Interviewer: The target is the iron-sulfur cluster assembly protein CyaY from Pseudomonadota: MDDDEFRRLSTAVLDAVEHQVETWFQDFDVDVEGARNGSMLTLTFVDGPVLINTQPPLHELWVAARGAGYHYRRSDGDRWRDTRTDEELSETLSRLCSELASTPLSVEIP

The starting antibody Fv is: VH: QVQLQQSGPELVRPGVSVKISCKGSGYDFILSENHWVKQSHAESLEWIGVIMPIFKKINYNQKFKDKATMTVDISSSTAYLELARLTSEDSAIYYCARTKIGLPESLYWGQGTLVTVSS VL: DIVMTQTPKFLLVSAGDKVTITCKASQSVFKDVTWYQQKPGQSPKLLIYYAAYRHTGVPDRFTGSGYGTDFTFTISTVQAEDLAVYFCQQTLQPPRTFGGGTKVEIK

Modelled complex:
Amino acid sequence: MDDDEFRRLSTAVLDAVEHQVETWFQDFDVDVEGARNGSMLTLTFVDGPVLINTQPPLHELWVAARGAGYHYRRSDGDRWRDTRTDEELSETLSRLCSELASTPLSVEIP
Amino acid sequence: QVQLQQSGPELVRPGVSVKISCKGSGYDFILSENHWVKQSHAESLEWIGVIMPIFKKINYNQKFKDKATMTVDISSSTAYLELARLTSEDSAIYYCARTKIGLPESLYWGQGTLVTVSS
Amino acid sequence: DIVMTQTPKFLLVSAGDKVTITCKASQSVFKDVTWYQQKPGQSPKLLIYYAAYRHTGVPDRFTGSGYGTDFTFTISTVQAEDLAVYFCQQTLQPPRTFGGGTKVEIK
């Protein structure tokens, strides 16, 4: 994966998550706010934030929540997977967002 | 222009406490990991812990849990390390170090604070 | 706690020599190793993060490699200004432990 492809794919992830958060707020009355600053997306829930950031030199997406960090790479199956546990990014974000919102939420990753 | 300015050297007697400050500027203090490191001599670095204001999270090295207390004052962008019941084994240089959450390349160290415990 | 075993403890070399320092972790730390340089009287300085990535402004004679438990730091052609103590640190999990350091002296 080259730098331009990484930028395209990672931007699509941030855009998709940002759009879904807006939908949760508008259509499902979830108390969450998304804020985008360049390559960082911050989701603010009542019980704490989720930070999603890109790491272009590594071609990784990084997620931080509850003082823990998670690192994701694009694998052969066109999925973003945790570099340590192999958990898919959608599963991690769905779990973190559901816990911090105290309600079931599902995050779809393109 | 990230800057970490630590409080000056301390010369203290055994049994008292000392509180070291680390004032940051040039970055978003809330989005920071604030680390403390003890250097007893040139080849001895020990991680004391980290405080992360945005997560309201503190992790201590268990070795220092009864010795060190880390706090922050967000309004002044200042991290604090308090060392209790000082002994000669606590004589060291204490560093604060900061990184932005998720950006290890943004690491910056303070100048160090010398603590000397004399009998 | 994850133990970082750093070797050697001391090197006396000539300018132009290759310096190799190793750190072995007591369990896998994946790629989460950082290397520091501390010159006399100074604070530690970040050289290499994530095992292999040079921090901005670090000369290309400094390299790092490794994954899992075995990590290597190299100075390809040591220079007089490289006199320092070098440390590895695992950054995977608390406590974020340091190696014991390697003092490099130049003849």

Designer: Every structure and binding outcome here is a prediction, untested by experiment.

Interviewer: With each chain numbered sequentially, the first step is heavy-chain F55N in CDR-H2. Phe55 rests against the target's Pro49, Leu51 and the stretch from Ala64 to Gly67. What happens?

Designer: The modelled interface deteriorates sharply, leaving no reliable pose. A small polar amide probably cannot cover this largely nonpolar patch.

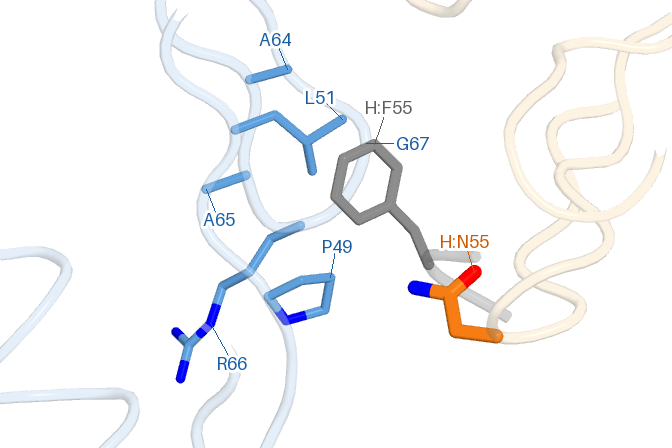
Heavy-chain F55N is overlaid on the earlier pose near target Pro49, Leu51 and Ala64 to Gly67, with the old side chain gray, the new orange and the target blue. These views use one predicted model apiece and draw its polar contacts as dashes; the text counts only contacts that most of the models share.

Interviewer: What about heavy-chain F55Y on that patch, together with light-chain L92P, where leucine grazes target Arg84?

Designer: The pair is predicted to impair binding severely, and the placement becomes uncertain. The hydroxyl may fit poorly, or proline may distort CDR-L3; their effects cannot be separated.

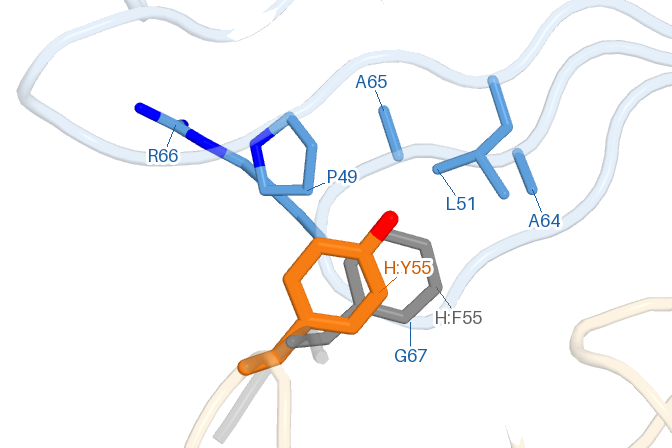
Heavy-chain F55Y is overlaid on the earlier pose near target Pro49, Leu51 and Ala64 to Gly67.

Interviewer: And heavy-chain F55D, at the same site?

Designer: Predicted binding is far worse, again without a dependable pose. Burying a charge against nonpolar groups is likely costly.

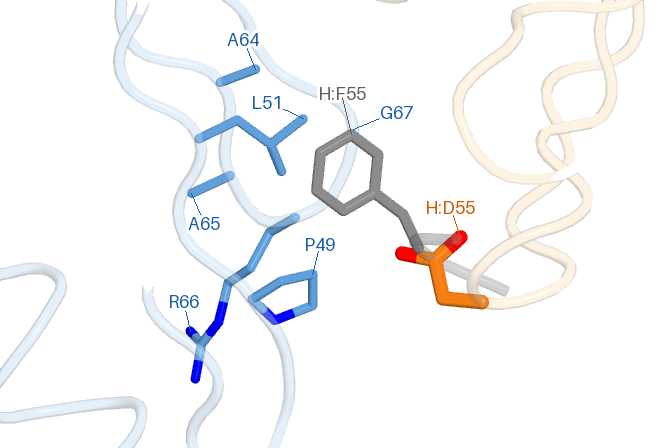
Heavy-chain F55D is overlaid on the earlier pose near target Pro49, Leu51 and Ala64 to Gly67.

Interviewer: Light-chain Tyr53, in CDR-L2, lies against target Leu58. What does Y53F do?

Designer: It is predicted to improve binding and becomes the incumbent, our best design so far. Phe53 touches both Pro57 and Leu58 on a target helix. The ring probably suits these nonpolar neighbours, though whether losing the hydroxyl matters is unclear.

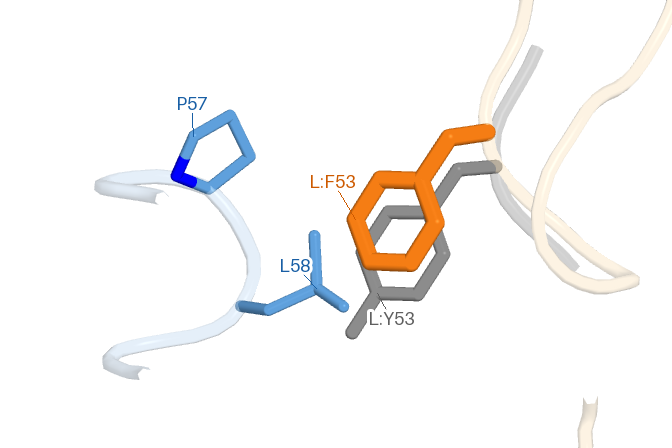
Light-chain Y53F is shown with target Pro57 and Leu58.

Interviewer: Heavy-chain F55L puts leucine on the patch around target Pro49 and Leu51. How does it fare?

Designer: The modelled interface deteriorates badly, with no convincing pose. Hydrophobicity alone seems insufficient; the patch probably needs phenylalanine's broad, flat shape.

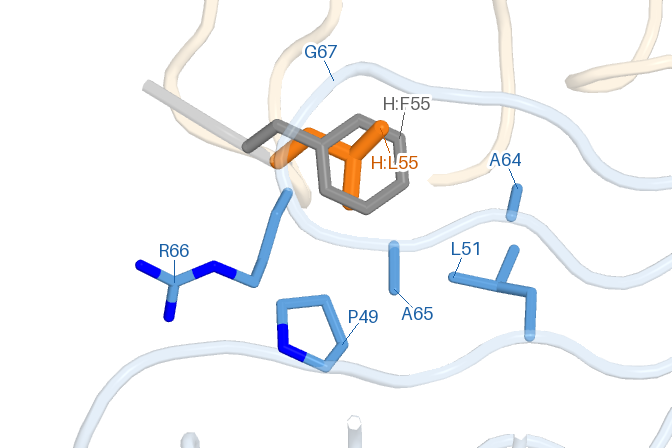
Heavy-chain F55L is shown with target Pro49, Leu51 and Ala64 to Gly67.

Interviewer: Next door, heavy-chain Ile54 contacts target Pro49. What about I54M?

Designer: That is predicted to impair binding greatly, and no trustworthy pose emerges. Isoleucine's compact, branched shape may fit where flexible methionine does not.

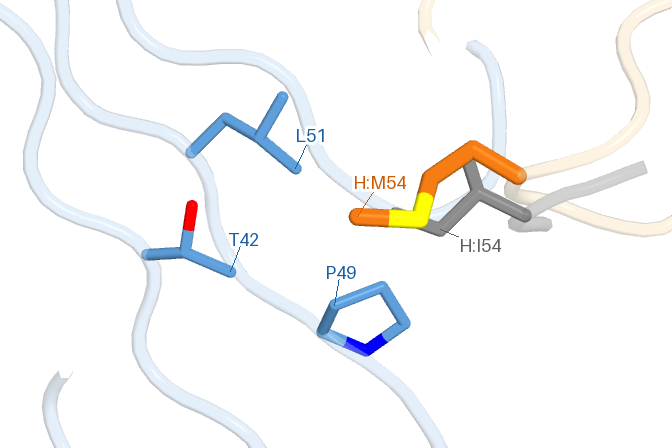
Heavy-chain I54M is shown with target Thr42, Pro49 and Leu51.

Interviewer: In CDR-H3, heavy-chain Gly102 hydrogen-bonds through its backbone to target Asn53 and Gln55. What follows from G102L?

Designer: The modelled interface improves greatly, making this the incumbent. Leu102 keeps the Gln55 bond and nestles against target Leu51, Ile52, Asn53, Trp62, Val63 and Ala64, apparently filling space on the sheet that glycine leaves empty. Heavy-chain Ile54 also reaches target Leu51, and light-chain Tyr50 gains packing and a hydrogen bond with target Glu60.

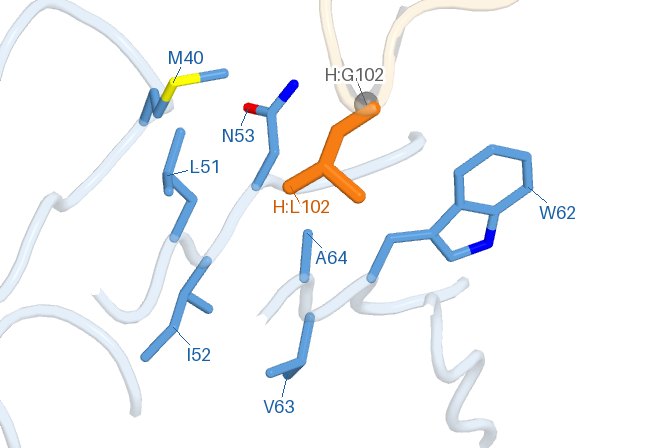
Heavy-chain G102L is shown with target Leu51, Ile52, Asn53 and Trp62 to Ala64.

Interviewer: Now light-chain F30W and F53Y together, where Phe30 touches target Arg84, and Phe53 touches target Pro57 and Leu58?

Designer: Predicted binding is about the same, so the incumbent stays. Both new rings keep those contacts, and heavy-chain Lys100 settles against target Met40. Both sites seem to accept other aromatics.

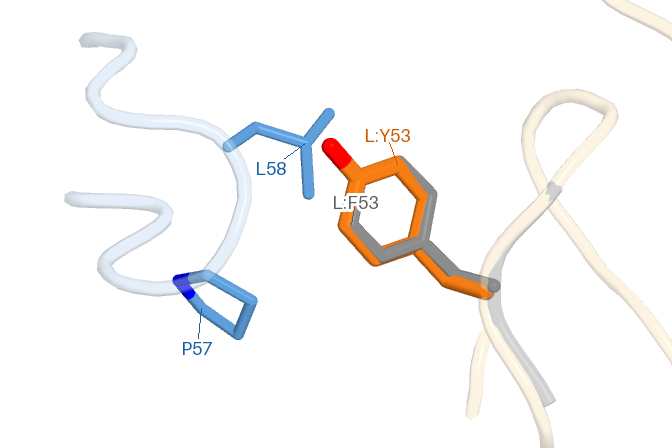
Light-chain F53Y is shown with target Pro57 and Leu58.

Interviewer: Suppose light-chain F53Y, beside that same helix, comes with heavy-chain S106T, whose serine has no lasting target contact?

Designer: The modelled interface holds level. Thr106 makes no lasting contact either, and Tyr53 still meets target Pro57 and Leu58. Phenylalanine's earlier advantage may therefore depend on context.

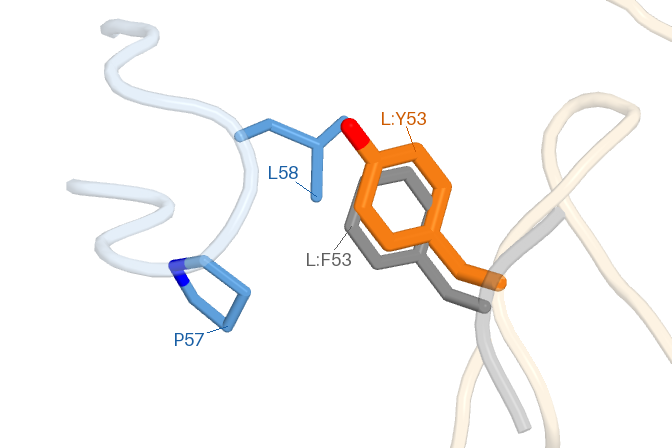
Light-chain F53Y is drawn beside target Pro57 and Leu58.

Interviewer: Light-chain Tyr50 packs against target Leu58, Glu60, Trp62 and His71, hydrogen-bonding to Glu60 and His71. What does Y50K bring?

Designer: It is predicted to impair binding. Lysine retains Leu58, Trp62 and the His71 bond, but loses Glu60 and the packing on His71. Its positive charge also sits near target Arg84, so repulsion probably compounds the loss of the ring.

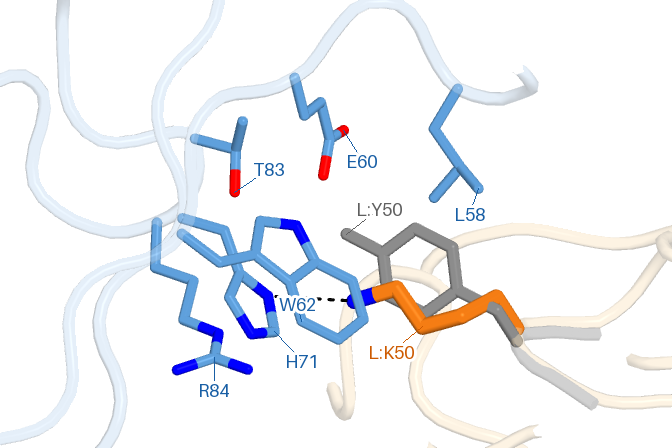
Light-chain Y50K is shown with target Leu58, Glu60, Trp62, His71 and Arg84.

Interviewer: And light-chain F30Y, on the ring against target Arg84?

Designer: Little changes in predicted binding. Tyrosine keeps that contact, and its hydroxyl appears to add nothing.

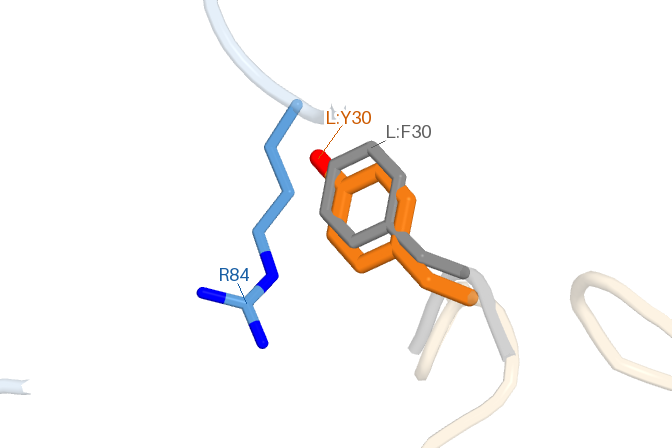
Light-chain F30Y is shown with target Arg84.

Interviewer: Consider heavy-chain K100L with L102Y. Lys100 brushes target Met40, while Leu102 sits against the sheet.

Designer: The modelled interface deteriorates. Leu100 has no persistent contact, and Tyr102 keeps the backbone bond to target Gln55 but loses the sheet packing. Light-chain Phe53 also loses target Pro57. Tyrosine may be too bulky, although neither mutation is tested alone.

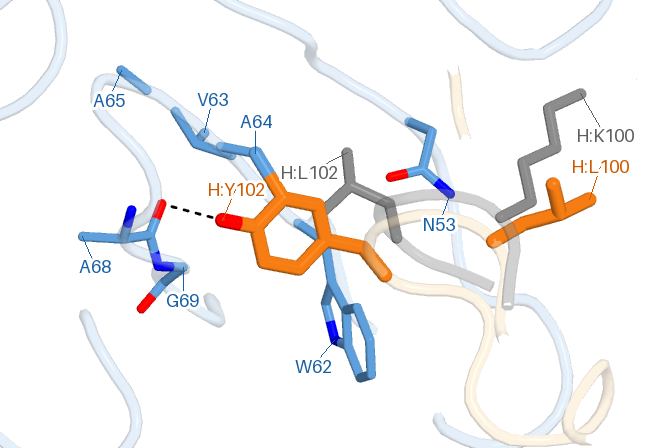
Heavy-chain L102Y and K100L are shown with target Asn53 and Trp62 to Ala65.

Interviewer: Light-chain Val33 has no regular contact with the target. What about V33I?

Designer: Binding is predicted to stay much the same. Isoleucine makes none either, which likely explains it.

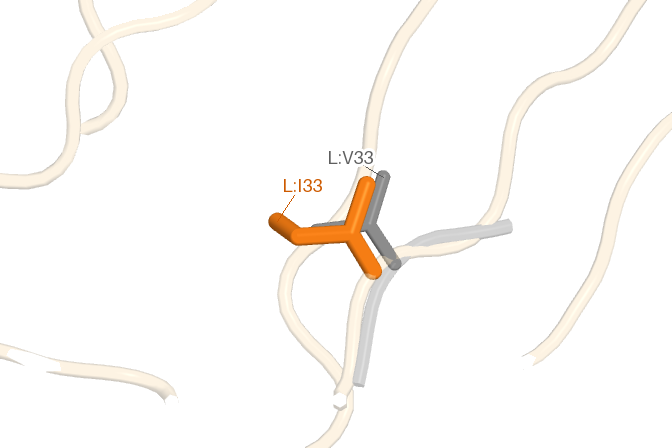
Light-chain V33I is shown, with no target residue close enough to draw.

Interviewer: How about heavy-chain P53I with L103V? Pro53 has no sustained target contact, and Leu103 skims target Asn53 and Gln55.

Designer: Together they are predicted to improve binding, and both enter the incumbent. Ile53 has no sustained contact, Val103 lightly touches target Met40 and Asn53, and heavy-chain Leu102 gains a backbone hydrogen bond to Asn53. The loops may settle more favorably, but neither mutation can take sole credit.

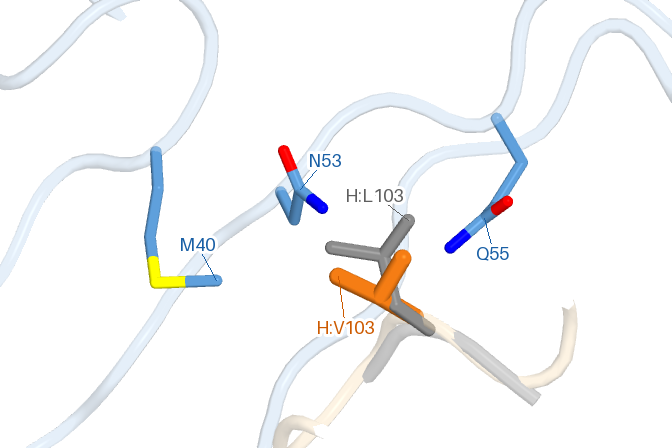
Heavy-chain L103V is shown with target Met40, Asn53 and Gln55.

Interviewer: On this incumbent, light-chain Phe30 still meets target Arg84. What does F30Y do here?

Designer: The modelled interface is essentially unchanged. Tyr30 lies against Arg84 too, suggesting either ring serves.

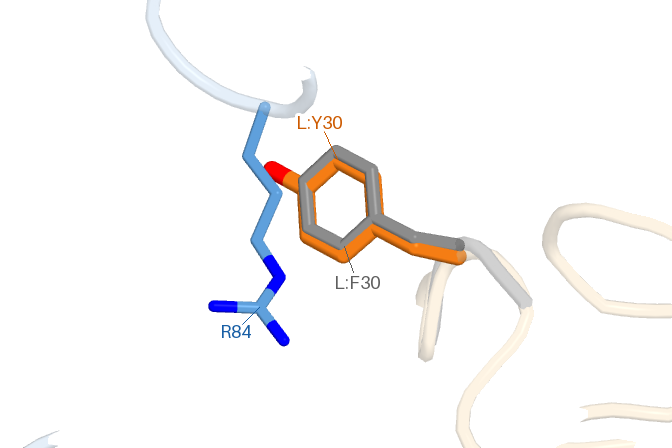
Light-chain F30Y is drawn beside target Arg84.

Interviewer: Light-chain Leu92 also packs against target Arg84. And L92F?

Designer: No clear difference in binding is predicted. Phenylalanine keeps the contact, with no apparent benefit from its size.

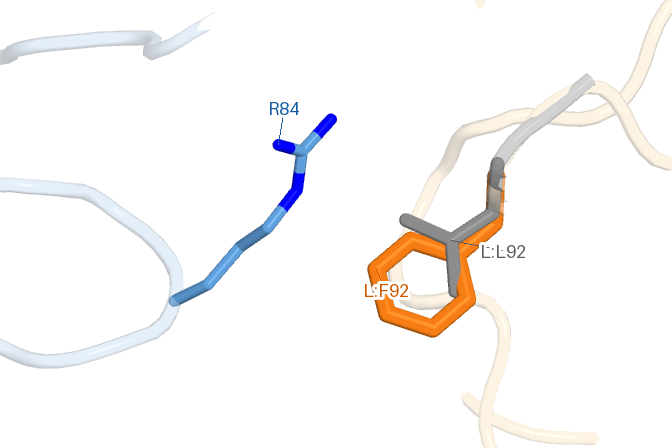
Light-chain L92F is shown with target Arg84.

Interviewer: What of light-chain A52E, where alanine makes no stable target contact?

Designer: Predicted binding holds steady. Glutamate finds no target partner, so its charge probably matters little.

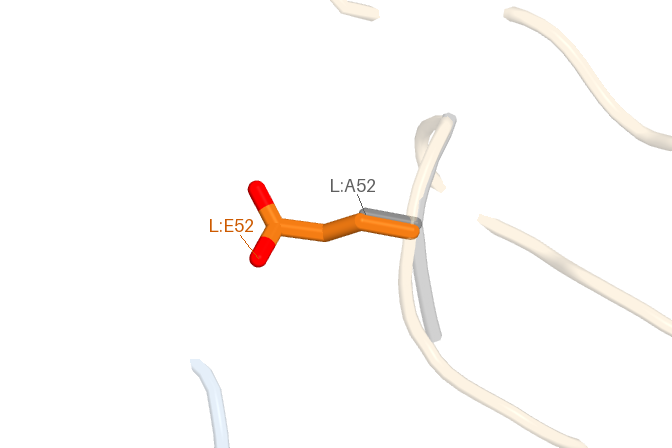
Light-chain A52E is shown, with no target residue close enough to draw.

Interviewer: Heavy-chain K100G removes a side chain that grazes target Met40. What results?

Designer: The modelled interface is comparable, and the incumbent stays. Gly100 loses that contact, while heavy-chain Ile101 now touches target Leu51. The lysine seems dispensable.

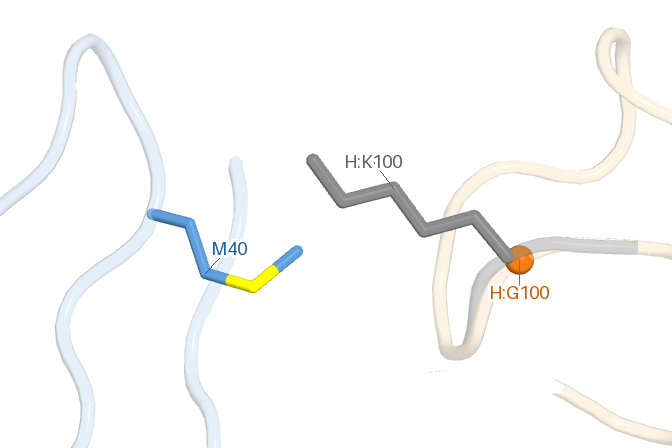
Heavy-chain K100G is shown with target Met40.

Interviewer: Which design is best overall?

Designer: The one carrying light-chain Y53F and heavy-chain P53I, G102L and L103V. It is predicted to bind far better than the start, with a confidently modelled interface: VH: QVQLQQSGPELVRPGVSVKISCKGSGYDFILSENHWVKQSHAESLEWIGVIMIIFKKINYNQKFKDKATMTVDISSSTAYLELARLTSEDSAIYYCARTKILVPESLYWGQGTLVTVSS VL: DIVMTQTPKFLLVSAGDKVTITCKASQSVFKDVTWYQQKPGQSPKLLIYYAAFRHTGVPDRFTGSGYGTDFTFTISTVQAEDLAVYFCQQTLQPPRTFGGGTKVEIK

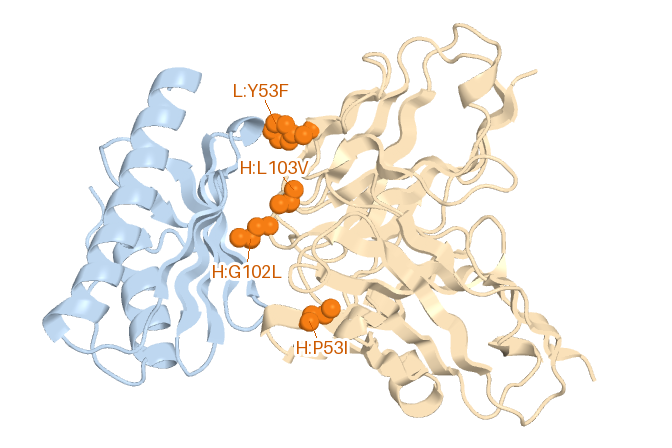
The final complex shows the target in pale blue, the binder in pale orange and the changed side chains as orange spheres.

Interviewer: What does this target want from a binder?

Designer: The predictions favor closely fitted nonpolar side chains on its sheet. In the heavy chain, that means Ile54 and Phe55 over target Pro49 and Leu51, and Leu102 reaching target Trp62 to Ala64, its backbone bonded to Asn53 and Gln55. Heavy-chain Ile53 and Val103 are favored as a pair.

In the light chain, they favor Tyr50 for both packing and hydrogen bonds to target Glu60 and His71, and an aromatic at 53 against target Pro57 and Leu58. Light-chain Lys31 and Asp32 form salt bridges with target Glu60 and Arg84 respectively, though neither is varied. Around Arg84, light-chain position 30 accepts several aromatics, and 92 takes leucine or phenylalanine.

They argue against replacing heavy-chain Phe55, putting methionine at heavy-chain 54, leaving glycine or possibly placing tyrosine at heavy-chain 102, and bringing a positive charge near target Arg84 through light-chain position 50.